Designing an antibody Fv against RsaL

The target is RsaL, a DNA-binding virulence gene repressor from Pseudomonadota.

Target sequence: MGKLFNELMEGMQALELHLQGKITLKTTVVEVPDPIVITPEEVKAIRQKLNLSQAVFARKLHTSVRTYQGWEQGRTKPNPQAVLLLKMVEKSPKTFEQIASI

Starting Fv, with heavy chain (HC) and light chain (LC) each numbered sequentially: VH: EVQLVESGGGVVQPGRSLRLSCAASGFTFSDYMMHWVRQAPGKGLEWVAVIRDDGSKKYYADSVKGRFTISRDNSKSTLYLQMNNLRAEDTAVYYCAREGKGYDDGSERIIDALEYWGQGTLVTVSS VL: QSVLTQPPSVSAAPGQKVTISCSGSSSDIGDGYISWYQQLPGTAPKLLIYDNNKRPSGIPDRFSGSKSGTSATLGITGLQTGDEADYYCGTILVSSNRAVFGGGTKLTVL

Here is the predicted structure of the unmutated complex.
Amino acid sequence: MGKLFNELMEGMQALELHLQGKITLKTTVVEVPDPIVITPEEVKAIRQKLNLSQAVFARKLHTSVRTYQGWEQGRTKPNPQAVLLLKMVEKSPKTFEQIASI
Amino acid sequence: EVQLVESGGGVVQPGRSLRLSCAASGFTFSDYMMHWVRQAPGKGLEWVAVIRDDGSKKYYADSVKGRFTISRDNSKSTLYLQMNNLRAEDTAVYYCAREGKGYDDGSERIIDALEYWGQGTLVTVSS
Amino acid sequence: QSVLTQPPSVSAAPGQKVTISCSGSSSDIGDGYISWYQQLPGTAPKLLIYDNNKRPSGIPDRFSGSKSGTSATLGITGLQTGDEADYYCGTILVSSNRAVFGGGTKLTVL
């Protein structure tokens, strides 16, 4: 269990406690979080910063090249899990290299 | 049922402007990239322009770049083509087309095809 | 610069088989996925084949597609007079988001 995983778990726990606090207060309004989004240009920039081809990056993300190409070209949208993965890669490229070896 | 209905064609003189519309129904318009394709009388298909689903990017054929503007209004499910400085070679039937999508195990994937087409609207540029 | 080349015309008798070719560069055909469109006289184009060899719902299995190297082929078996039309190959270029079409092939059923 690496440092990144622990930081993610701590962040999720803090959000859970926050939501519990807001839910237990009768005057608290429960807000729906905005969807996590990523632009095709941001997807391309992440790959280019890593200096990887589309084929290699798609393989490291465990997705087909055709699925990945659609995201980068704005022809299709990554699902929410793929958006989170791309955001994590953007934030911590070195930890991504460890995950990609799985 | 997917439907695309073009309108706004007509006869205009060279140098003038015309705006085409394409009314979309039967699908979530804001989820799809949309294209304009034209066909001069007796000729083949010529791609004109494409616009991203959120309108953030637009691409044009070299023959129309700088003169034509593709746009969309997702609240009205309508695609537009503003055509300025029209030339005789712009005479054609103009088709609105929806780019297709495929799915692989719950993920969207590209297909390199225009899946649905409108019936077209004729633009004639003559002096 | 992308060019898809088709023969200008083909013909065959009713009940026969015909093939229509589409050739281009490795960047247009070799790496891409080819679609085919039928345009009956006086009508809009209609998608016949996508992903090189797949048929949309409602397209009979007499229509088939294949791709090898930088060439793609539309096959039509059991020709009917109603198959007289113009046929276009096409793709959407991944690197540029541009759609491209072949010049079209006129099929005559004699």
């Amino acid at each position: 269990m690496g440092k990144l995983f622990n930081e993610l778990m701590e962040g999720m726990q803090a959000l859970e406690l926050h939501l519990q606090g807001k839910i237990t207060l009768k005057t608290t309004v429960v807000e729906v979080p905005d969807p996590i989004v990523i632009t095709p240009e941001e997807v391309k920039a992440i790959r280019q910063k890593l200096n990887l081809s589309q084929a290699v990056f798609a393989r490291k993300l465990h997705t087909s090249v055709r699925t990945y190409q659609g995201w980068e070209q704005g022809r299709t949208k990554p699902n929410p899990q793929a958006v989170l993965l791309l955001k994590m890669v953007e934030k911590s490229p070195k930890t991504f290299e460890q995950i990609a070896s799985i | 049922e997917v439907q695309l209905v073009e309108s706004g064609g007509g006869v205009v003189q060279p140098g003038r402007s015309l705006r085409l519309s394409c009314a979309a129904s039967g699908f979530t318009f804001s989820d799809y990239m949309m294209h304009w394709v034209r066909q001069a009388p007796g000729k083949g298909l010529e791609w004109v322009a494409v616009i991203r689903d959120d309108g953030s990017k637009k691409y044009y054929a070299d023959s129309v770049k700088g003169r034509f503007t593709i746009s969309r209004d997702n609240s009205k499910s309508t695609l537009y083509l503003q055509m300025n400085n029209l030339r005789a070679e712009d005479t054609a039937v103009y088709y609105c087309a929806r780019e297709g999508k495929g799915y692989d195990d719950g993920s969207e994937r590209i297909i390199d095809a225009l899946e649905y087409w409108g019936q077209g609207t004729l633009v004639t540029v003559s002096s | 610069q992308s060019v898809l080349t088709q023969p200008p015309s083909v013909s065959a008798a009713p009940g026969q088989k015909v093939t229509i070719s589409c050739s281009g560069s490795s960047s247009d055909i070799g790496d891409g996925y080819i679609s085919w469109y039928q345009q009956l006289p006086g009508t809009a184009p209609k998608l016949l084949i996508y992903d090189n060899n797949k048929r949309p719902s409602g397209i009979p299995d007499r229509f088939s597609g294949s791709k090898s190297g930088t060439s793609a082929t539309l096959g039509i078996t059991g020709l009917q007079t109603g198959d007289e039309a113009d046929y276009y190959c096409g793709t959407i270029l991944v690197s540029s988001n541009r759609a491209v079409f072949g010049g079209g092939t006129k099929l005559t059923v004699l």

All structures and binding effects here are computed, and only experiments could confirm them.

What happens when HC p.Arg109Gln removes a positive charge from CDR-H3? The candidate ranks better and becomes the reference, the design that new swaps are made from and compared with. The arginine only grazes RsaL Thr67 and Thr76, whereas glutamine hydrogen-bonds to Thr67. Target Arg66 also gains a hydrogen bond from the HC Ile110 backbone and a salt bridge with LC Asp51. A neutral amide plausibly suits this positively charged surface better.

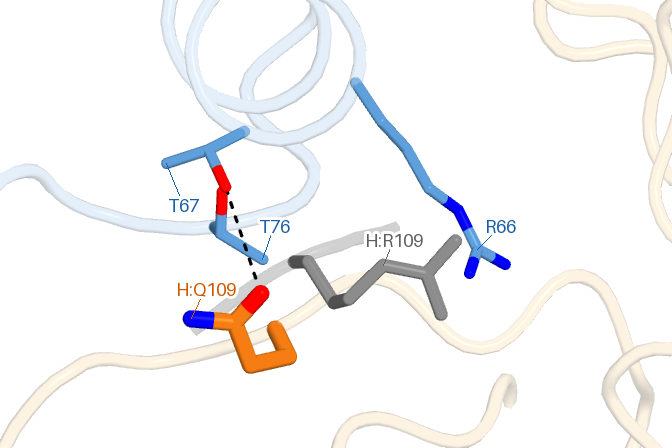
HC p.Arg109Gln near RsaL Arg66, Thr67 and Thr76, with the old side chain gray, the new one orange and target residues blue. Dashes in these pictures mark polar contacts in a single prediction; only those that persist from model to model count as bonds in the text.

Does stiffening the next position with HC p.Ile110Pro matter? The ranking is about the same, so the reference stays. Proline keeps isoleucine's backbone hydrogen bond to RsaL Arg66 and its packing against Arg66, Gly70 and Arg75, and adds Thr76. Either nonpolar side chain appears to serve here.

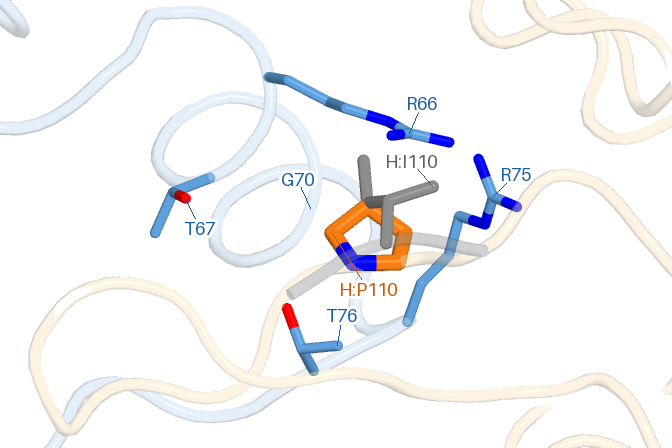
HC p.Ile110Pro with RsaL Arg66, Gly70, Arg75 and Thr76, the old binder superimposed on the new pose.

What if HC p.Ser107Asn, p.Ile110Pro and p.Ile111Thr arrive together in CDR-H3? Predicted binding is essentially unchanged, and none is kept. HC Asn107 preserves serine's hydrogen bond to RsaL Asn79 and adds packing on Thr67. HC Pro110 still meets target Gly70 and Arg75, while the backbone hydrogen bond at HC 111 moves from Arg75 to Arg66. HC Gln109 gains a bond to target Ser64, but HC Glu108 loses one to the Lys77 backbone, so gains and losses may cancel.

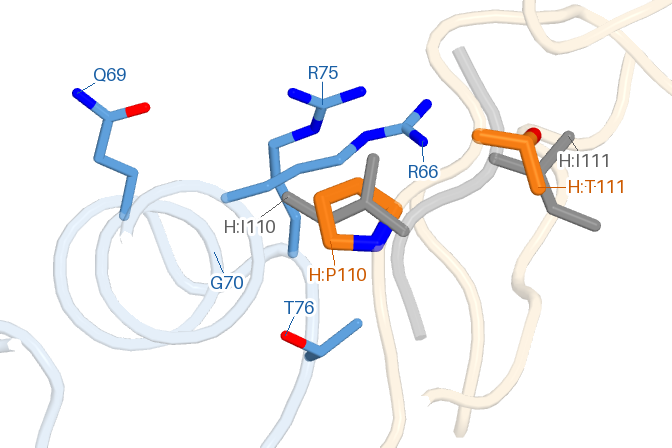
HC p.Ile110Pro and p.Ile111Thr near RsaL Arg66, Gly70 and Arg75.

How does the same loop respond to HC p.Gln109Asn with p.Asp112Gln? The candidate ranks far worse and is dropped. In the reference, HC Gln109 bonds to RsaL Thr67, and HC Asp112 forms salt bridges with Arg66 and Arg75. Shortening one and neutralizing the other could disturb these links, but the candidate cannot be placed reliably on the target, so the cause is uncertain.

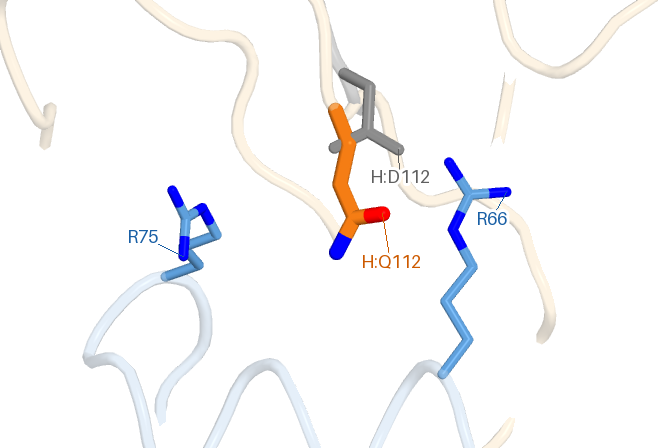
HC p.Asp112Gln with RsaL Arg66 and Arg75.

What about HC p.Met33Phe in CDR-H1, together with HC p.Ile110Pro and p.Asp112Tyr? The modelled interface improves greatly, and all three swaps enter the reference. HC Phe33 extends methionine's packing on RsaL Arg75 to Gly74, and HC Pro110 again adds Thr76. HC Tyr112 gives up aspartate's salt bridges, instead lying against target Arg75 and hydrogen-bonding to Gln73. Arg75 also gains a bond from LC Asn97, while losing one from the HC Ile111 backbone.

Aromatic rings pack well against arginine's flat, charged end, which may explain the gain. Proline alone made little difference, but no swap can be credited individually.

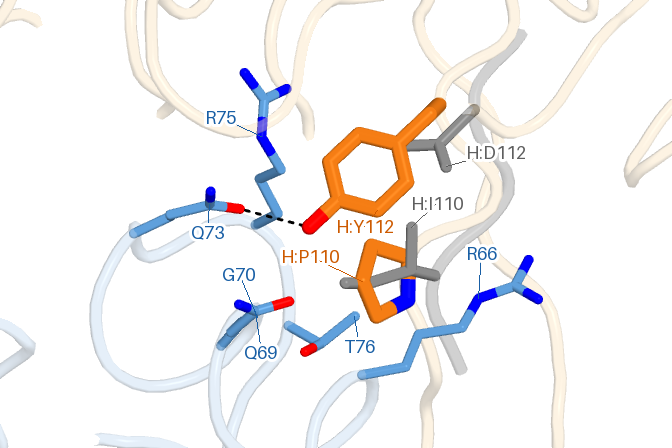
HC p.Ile110Pro and p.Asp112Tyr among RsaL Arg66, Gly70, Gln73, Arg75 and Thr76.

What does HC p.Ser107Asn do by itself? It ranks level with the reference and is not adopted. Both side chains hydrogen-bond to RsaL Asn79, and asparagine's extra packing on Thr67 brings no evident benefit.

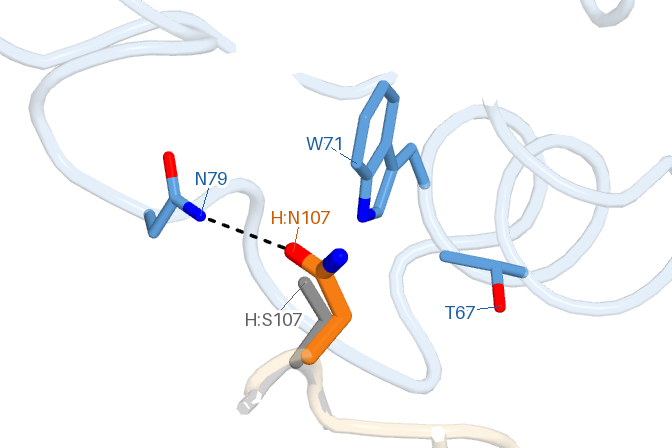
HC p.Ser107Asn near RsaL Thr67, Trp71 and Asn79.

Suppose HC p.Ser107Leu and p.Tyr112Phe remove hydroxyl groups, while LC p.Ile92Val trims CDR-L3? The combination is predicted to weaken binding sharply and is set aside. HC Leu107 loses the bond to RsaL Asn79 and finds no stable partner. HC Phe112 packs against target Gln73 and Arg75 but cannot make tyrosine's bond to Gln73. LC 92 only skims Arg75 either way, so the lost hydrogen bonds are the likelier cause.

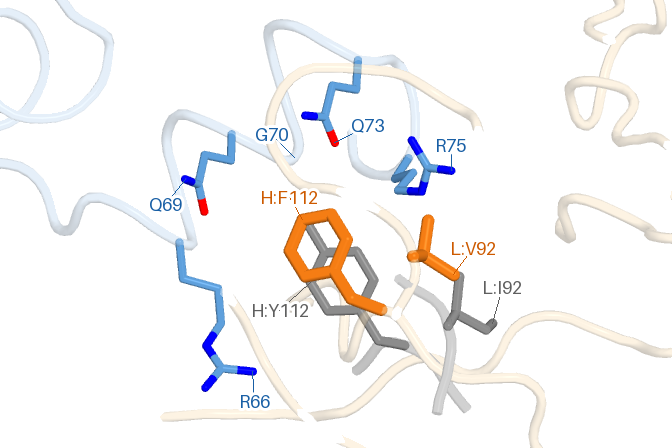
HC p.Tyr112Phe and LC p.Ile92Val near RsaL Gln73 and Arg75.

Does HC p.Ser107Asn behave differently alongside LC p.Gly32Ala in CDR-L1? Expected affinity hardly moves, and the reference stands. The bond from HC 107 to RsaL Asn79 persists, and neither glycine nor alanine at LC 32 engages the target consistently.

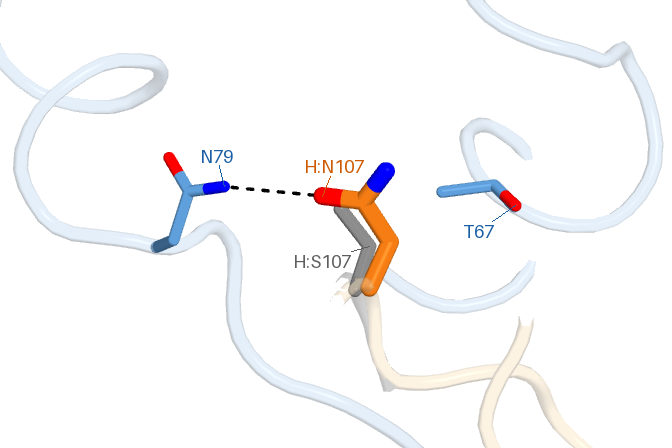
HC p.Ser107Asn with RsaL Thr67 and Asn79.

What follows from HC p.Glu99Gln in CDR-H3 and LC p.Val94Lys in CDR-L3? This candidate ranks far worse and is discarded. In the reference, HC Glu99 forms a salt bridge with RsaL Arg75, and the LC Val94 backbone bonds to Gln73. Removing an acid and adding a base probably suits this arginine-bearing surface poorly, though no dependable pose emerges to show it.

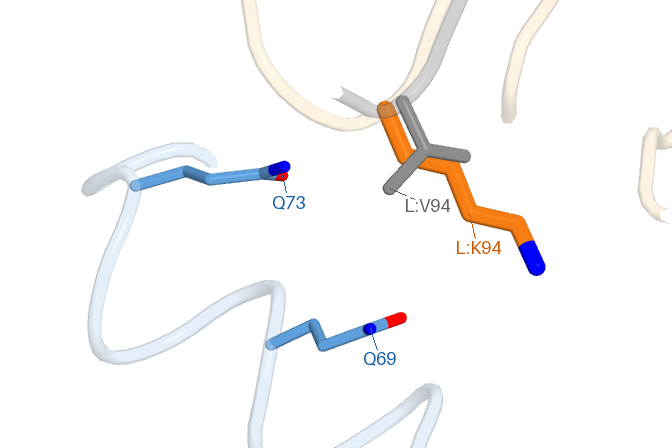
LC p.Val94Lys near RsaL Gln69 and Gln73, the candidate superimposed on the reference pose.

How does HC p.Ile111Thr fare alone? It is expected to reduce affinity, so isoleucine stays. Both residues merely brush RsaL Arg66, but elsewhere HC Ser107 loses its bond to Asn79 and HC Gln109 its packing on Arg66, although HC Arg52 gains a bond to the Gln73 backbone. The effect may be indirect, through the shape of CDR-H3.

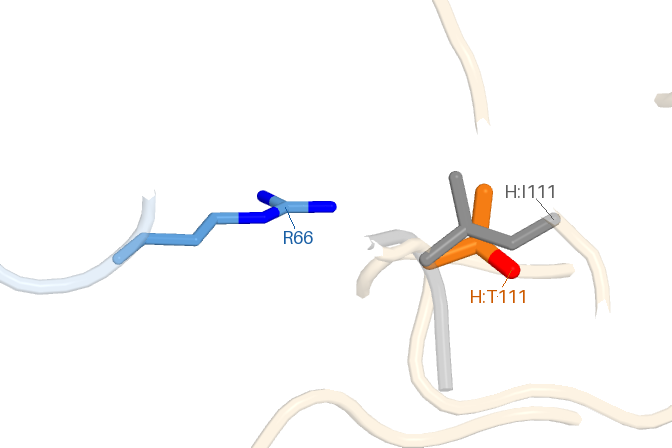
HC p.Ile111Thr beside RsaL Arg66.

What if HC p.Ser107Asn is paired with HC p.Asp53Ser in CDR-H2? The pair is predicted to strengthen binding, and both swaps join the reference. HC Ser53 abandons aspartate's salt bridge with RsaL Lys77 and sits lightly by Gly74, but HC Asp31 takes over that bridge. HC Asn107 contacts target Thr67 and Asn79, and HC Gln109 gains a bond to Ser64. Since the asparagine alone changed little, the serine probably contributes, by itself or through the pairing.

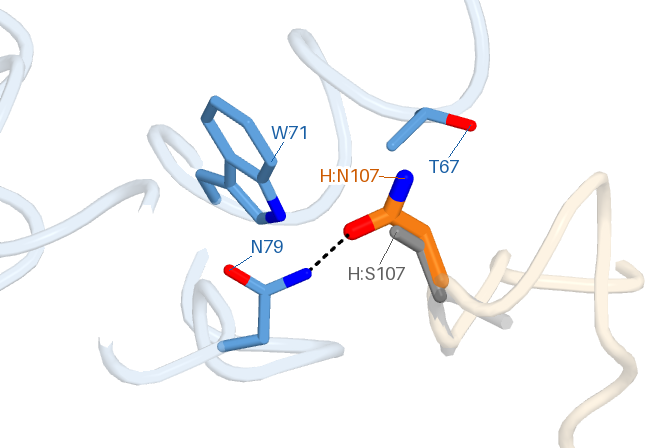
HC p.Ser107Asn with RsaL Thr67, Trp71 and Asn79.

Where does HC p.Ser53Asp lead when combined with HC p.Gln109Leu and p.Tyr112Trp? The modelled interface deteriorates, leaving the reference in place. The restored HC Asp53 has no lasting target contact, and HC Asp31 loses its bridge to RsaL Lys77. HC Leu109 still packs on target Arg66 but cannot bond to Ser64 or Thr67. HC Trp112 reaches Gln69 yet lacks the bond to Gln73. Added packing apparently does not repay these polar losses.

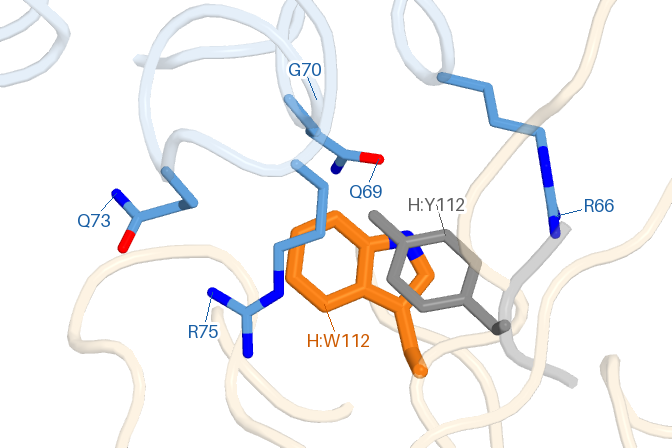
HC p.Tyr112Trp near RsaL Gln69, Gln73 and Arg75.

How do two lysines fare, HC p.Arg52Lys in CDR-H2 and LC p.Ile92Lys in CDR-L3? They are expected to reduce affinity greatly, and neither is retained. HC Arg52 packs on RsaL Pro40 and forms a salt bridge with Glu41, whereas lysine bonds to the Gln73 backbone instead. LC Lys92 presses a positive charge against target Arg75, which isoleucine only skimmed, and LC Val94 loses its bond to Gln73. Both the lost bridge and charge repulsion could contribute.

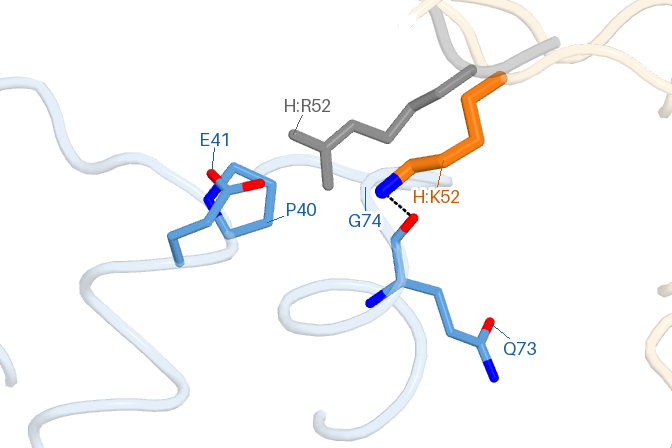
HC p.Arg52Lys with RsaL Pro40, Glu41, Gln73 and Gly74.

What comes of HC p.Asp104Phe and p.Ile111Arg in CDR-H3, plus LC p.Tyr33Phe in CDR-L1? The candidate ranks worse and is not carried forward. HC Phe104 loses aspartate's faint contact with RsaL Ser64 and Thr67. HC 111 still just brushes target Arg66, and LC Phe33 packs on it as tyrosine does. These contacts do not explain the decline, though added positive charge or altered loop shape might.

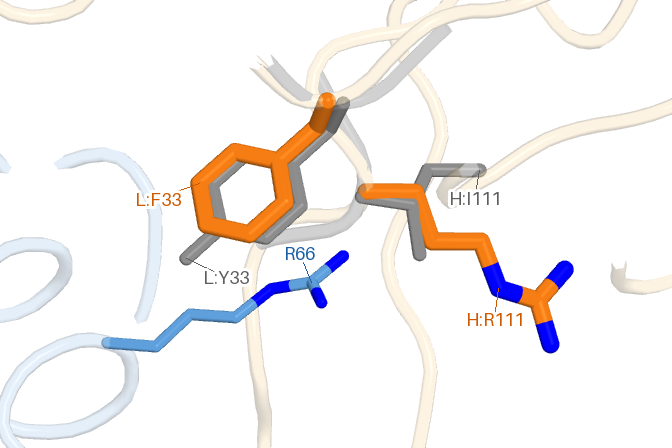
LC p.Tyr33Phe and HC p.Ile111Arg around RsaL Arg66.

Now consider HC p.Glu108Tyr, p.Pro110Val and p.Tyr112Trp: how does this reshaped CDR-H3 compare? Predicted binding is much weaker, so the reference holds. HC Tyr108 makes less contact with RsaL Thr76 than glutamate does. HC Val110 keeps only the packing on target Arg75, losing the backbone bond to Arg66, while HC Trp112 leaves Gln73 to pack on Arg66, Gly70 and Arg75. The links from HC Asp31 to Lys77 and HC Gln109 to Ser64 also vanish, suggesting a broader shift in fit.

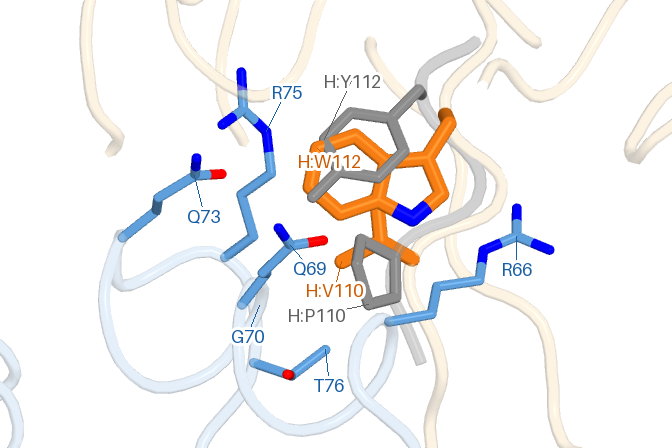
HC p.Tyr112Trp and p.Pro110Val among RsaL Arg66, Gly70, Gln73 and Arg75.

And HC p.Phe33Leu, combined with LC p.Tyr33Arg and, in CDR-L2, LC p.Asp51Ser? The ranking is worse, and the swaps are left out. HC Leu33 packs on RsaL Arg75 but no longer on Gly74. LC Arg33 replaces a ring against target Arg66 with a like charge, just as LC Ser51 removes the salt bridge to it. Arg66 probably finds these surroundings less favorable, and the Lys77 bridge and LC Val94's bond to Gln73 are lost too.

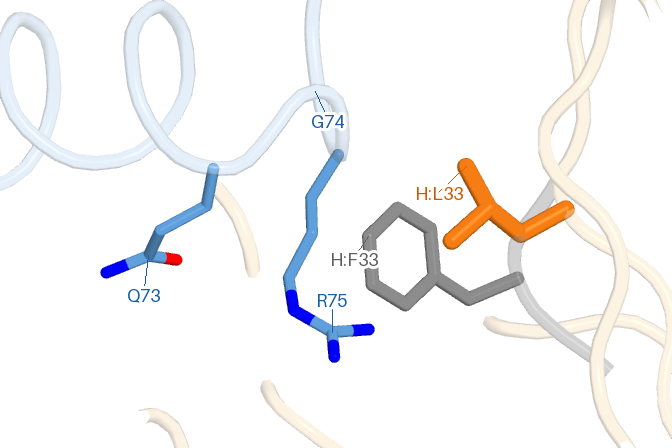
HC p.Phe33Leu near RsaL Gln73, Gly74 and Arg75.

The best design overall carries HC p.Met33Phe, p.Asp53Ser, p.Ser107Asn, p.Arg109Gln, p.Ile110Pro and p.Asp112Tyr, with the LC unchanged. It ranks far better than the start, and its interface is predicted with confidence.

Final sequence: VH: EVQLVESGGGVVQPGRSLRLSCAASGFTFSDYFMHWVRQAPGKGLEWVAVIRSDGSKKYYADSVKGRFTISRDNSKSTLYLQMNNLRAEDTAVYYCAREGKGYDDGNEQPIYALEYWGQGTLVTVSS VL: QSVLTQPPSVSAAPGQKVTISCSGSSSDIGDGYISWYQQLPGTAPKLLIYDNNKRPSGIPDRFSGSKSGTSATLGITGLQTGDEADYYCGTILVSSNRAVFGGGTKLTVL

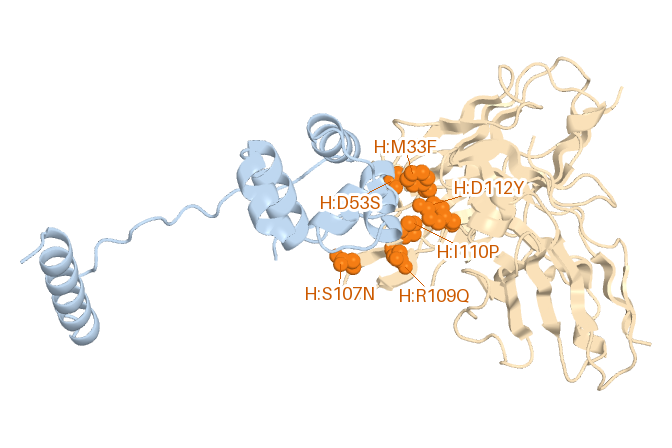
The final complex, with RsaL pale blue, the binder pale orange and side chains that differ from the start as orange spheres.

What, then, does RsaL want from a binder? The predictions favor surrounding its helical Arg66 and loop Arg75 with rings and acids. LC Tyr33 and LC Asp51 serve Arg66, while HC Phe33, HC Tyr112 and HC Glu99 serve Arg75. Proline or isoleucine at HC 110 packs against both. Further out, HC Arg52 pairs with target Glu41, and HC Asp31 with Lys77, with serine favored at HC 53.

The models also favor well-placed neutral hydrogen-bonding groups: glutamine at HC 109 for target Ser64 and Thr67, serine or asparagine at HC 107 for Asn79, and the hydroxyl of HC Tyr112 for Gln73. HC 111 is best left as isoleucine. Although most evidence comes from combined swaps, the predictions argue against putting positive charge beside the target's arginines, removing an acid without a compensating contact, or trading these hydrogen bonds for hydrophobic bulk.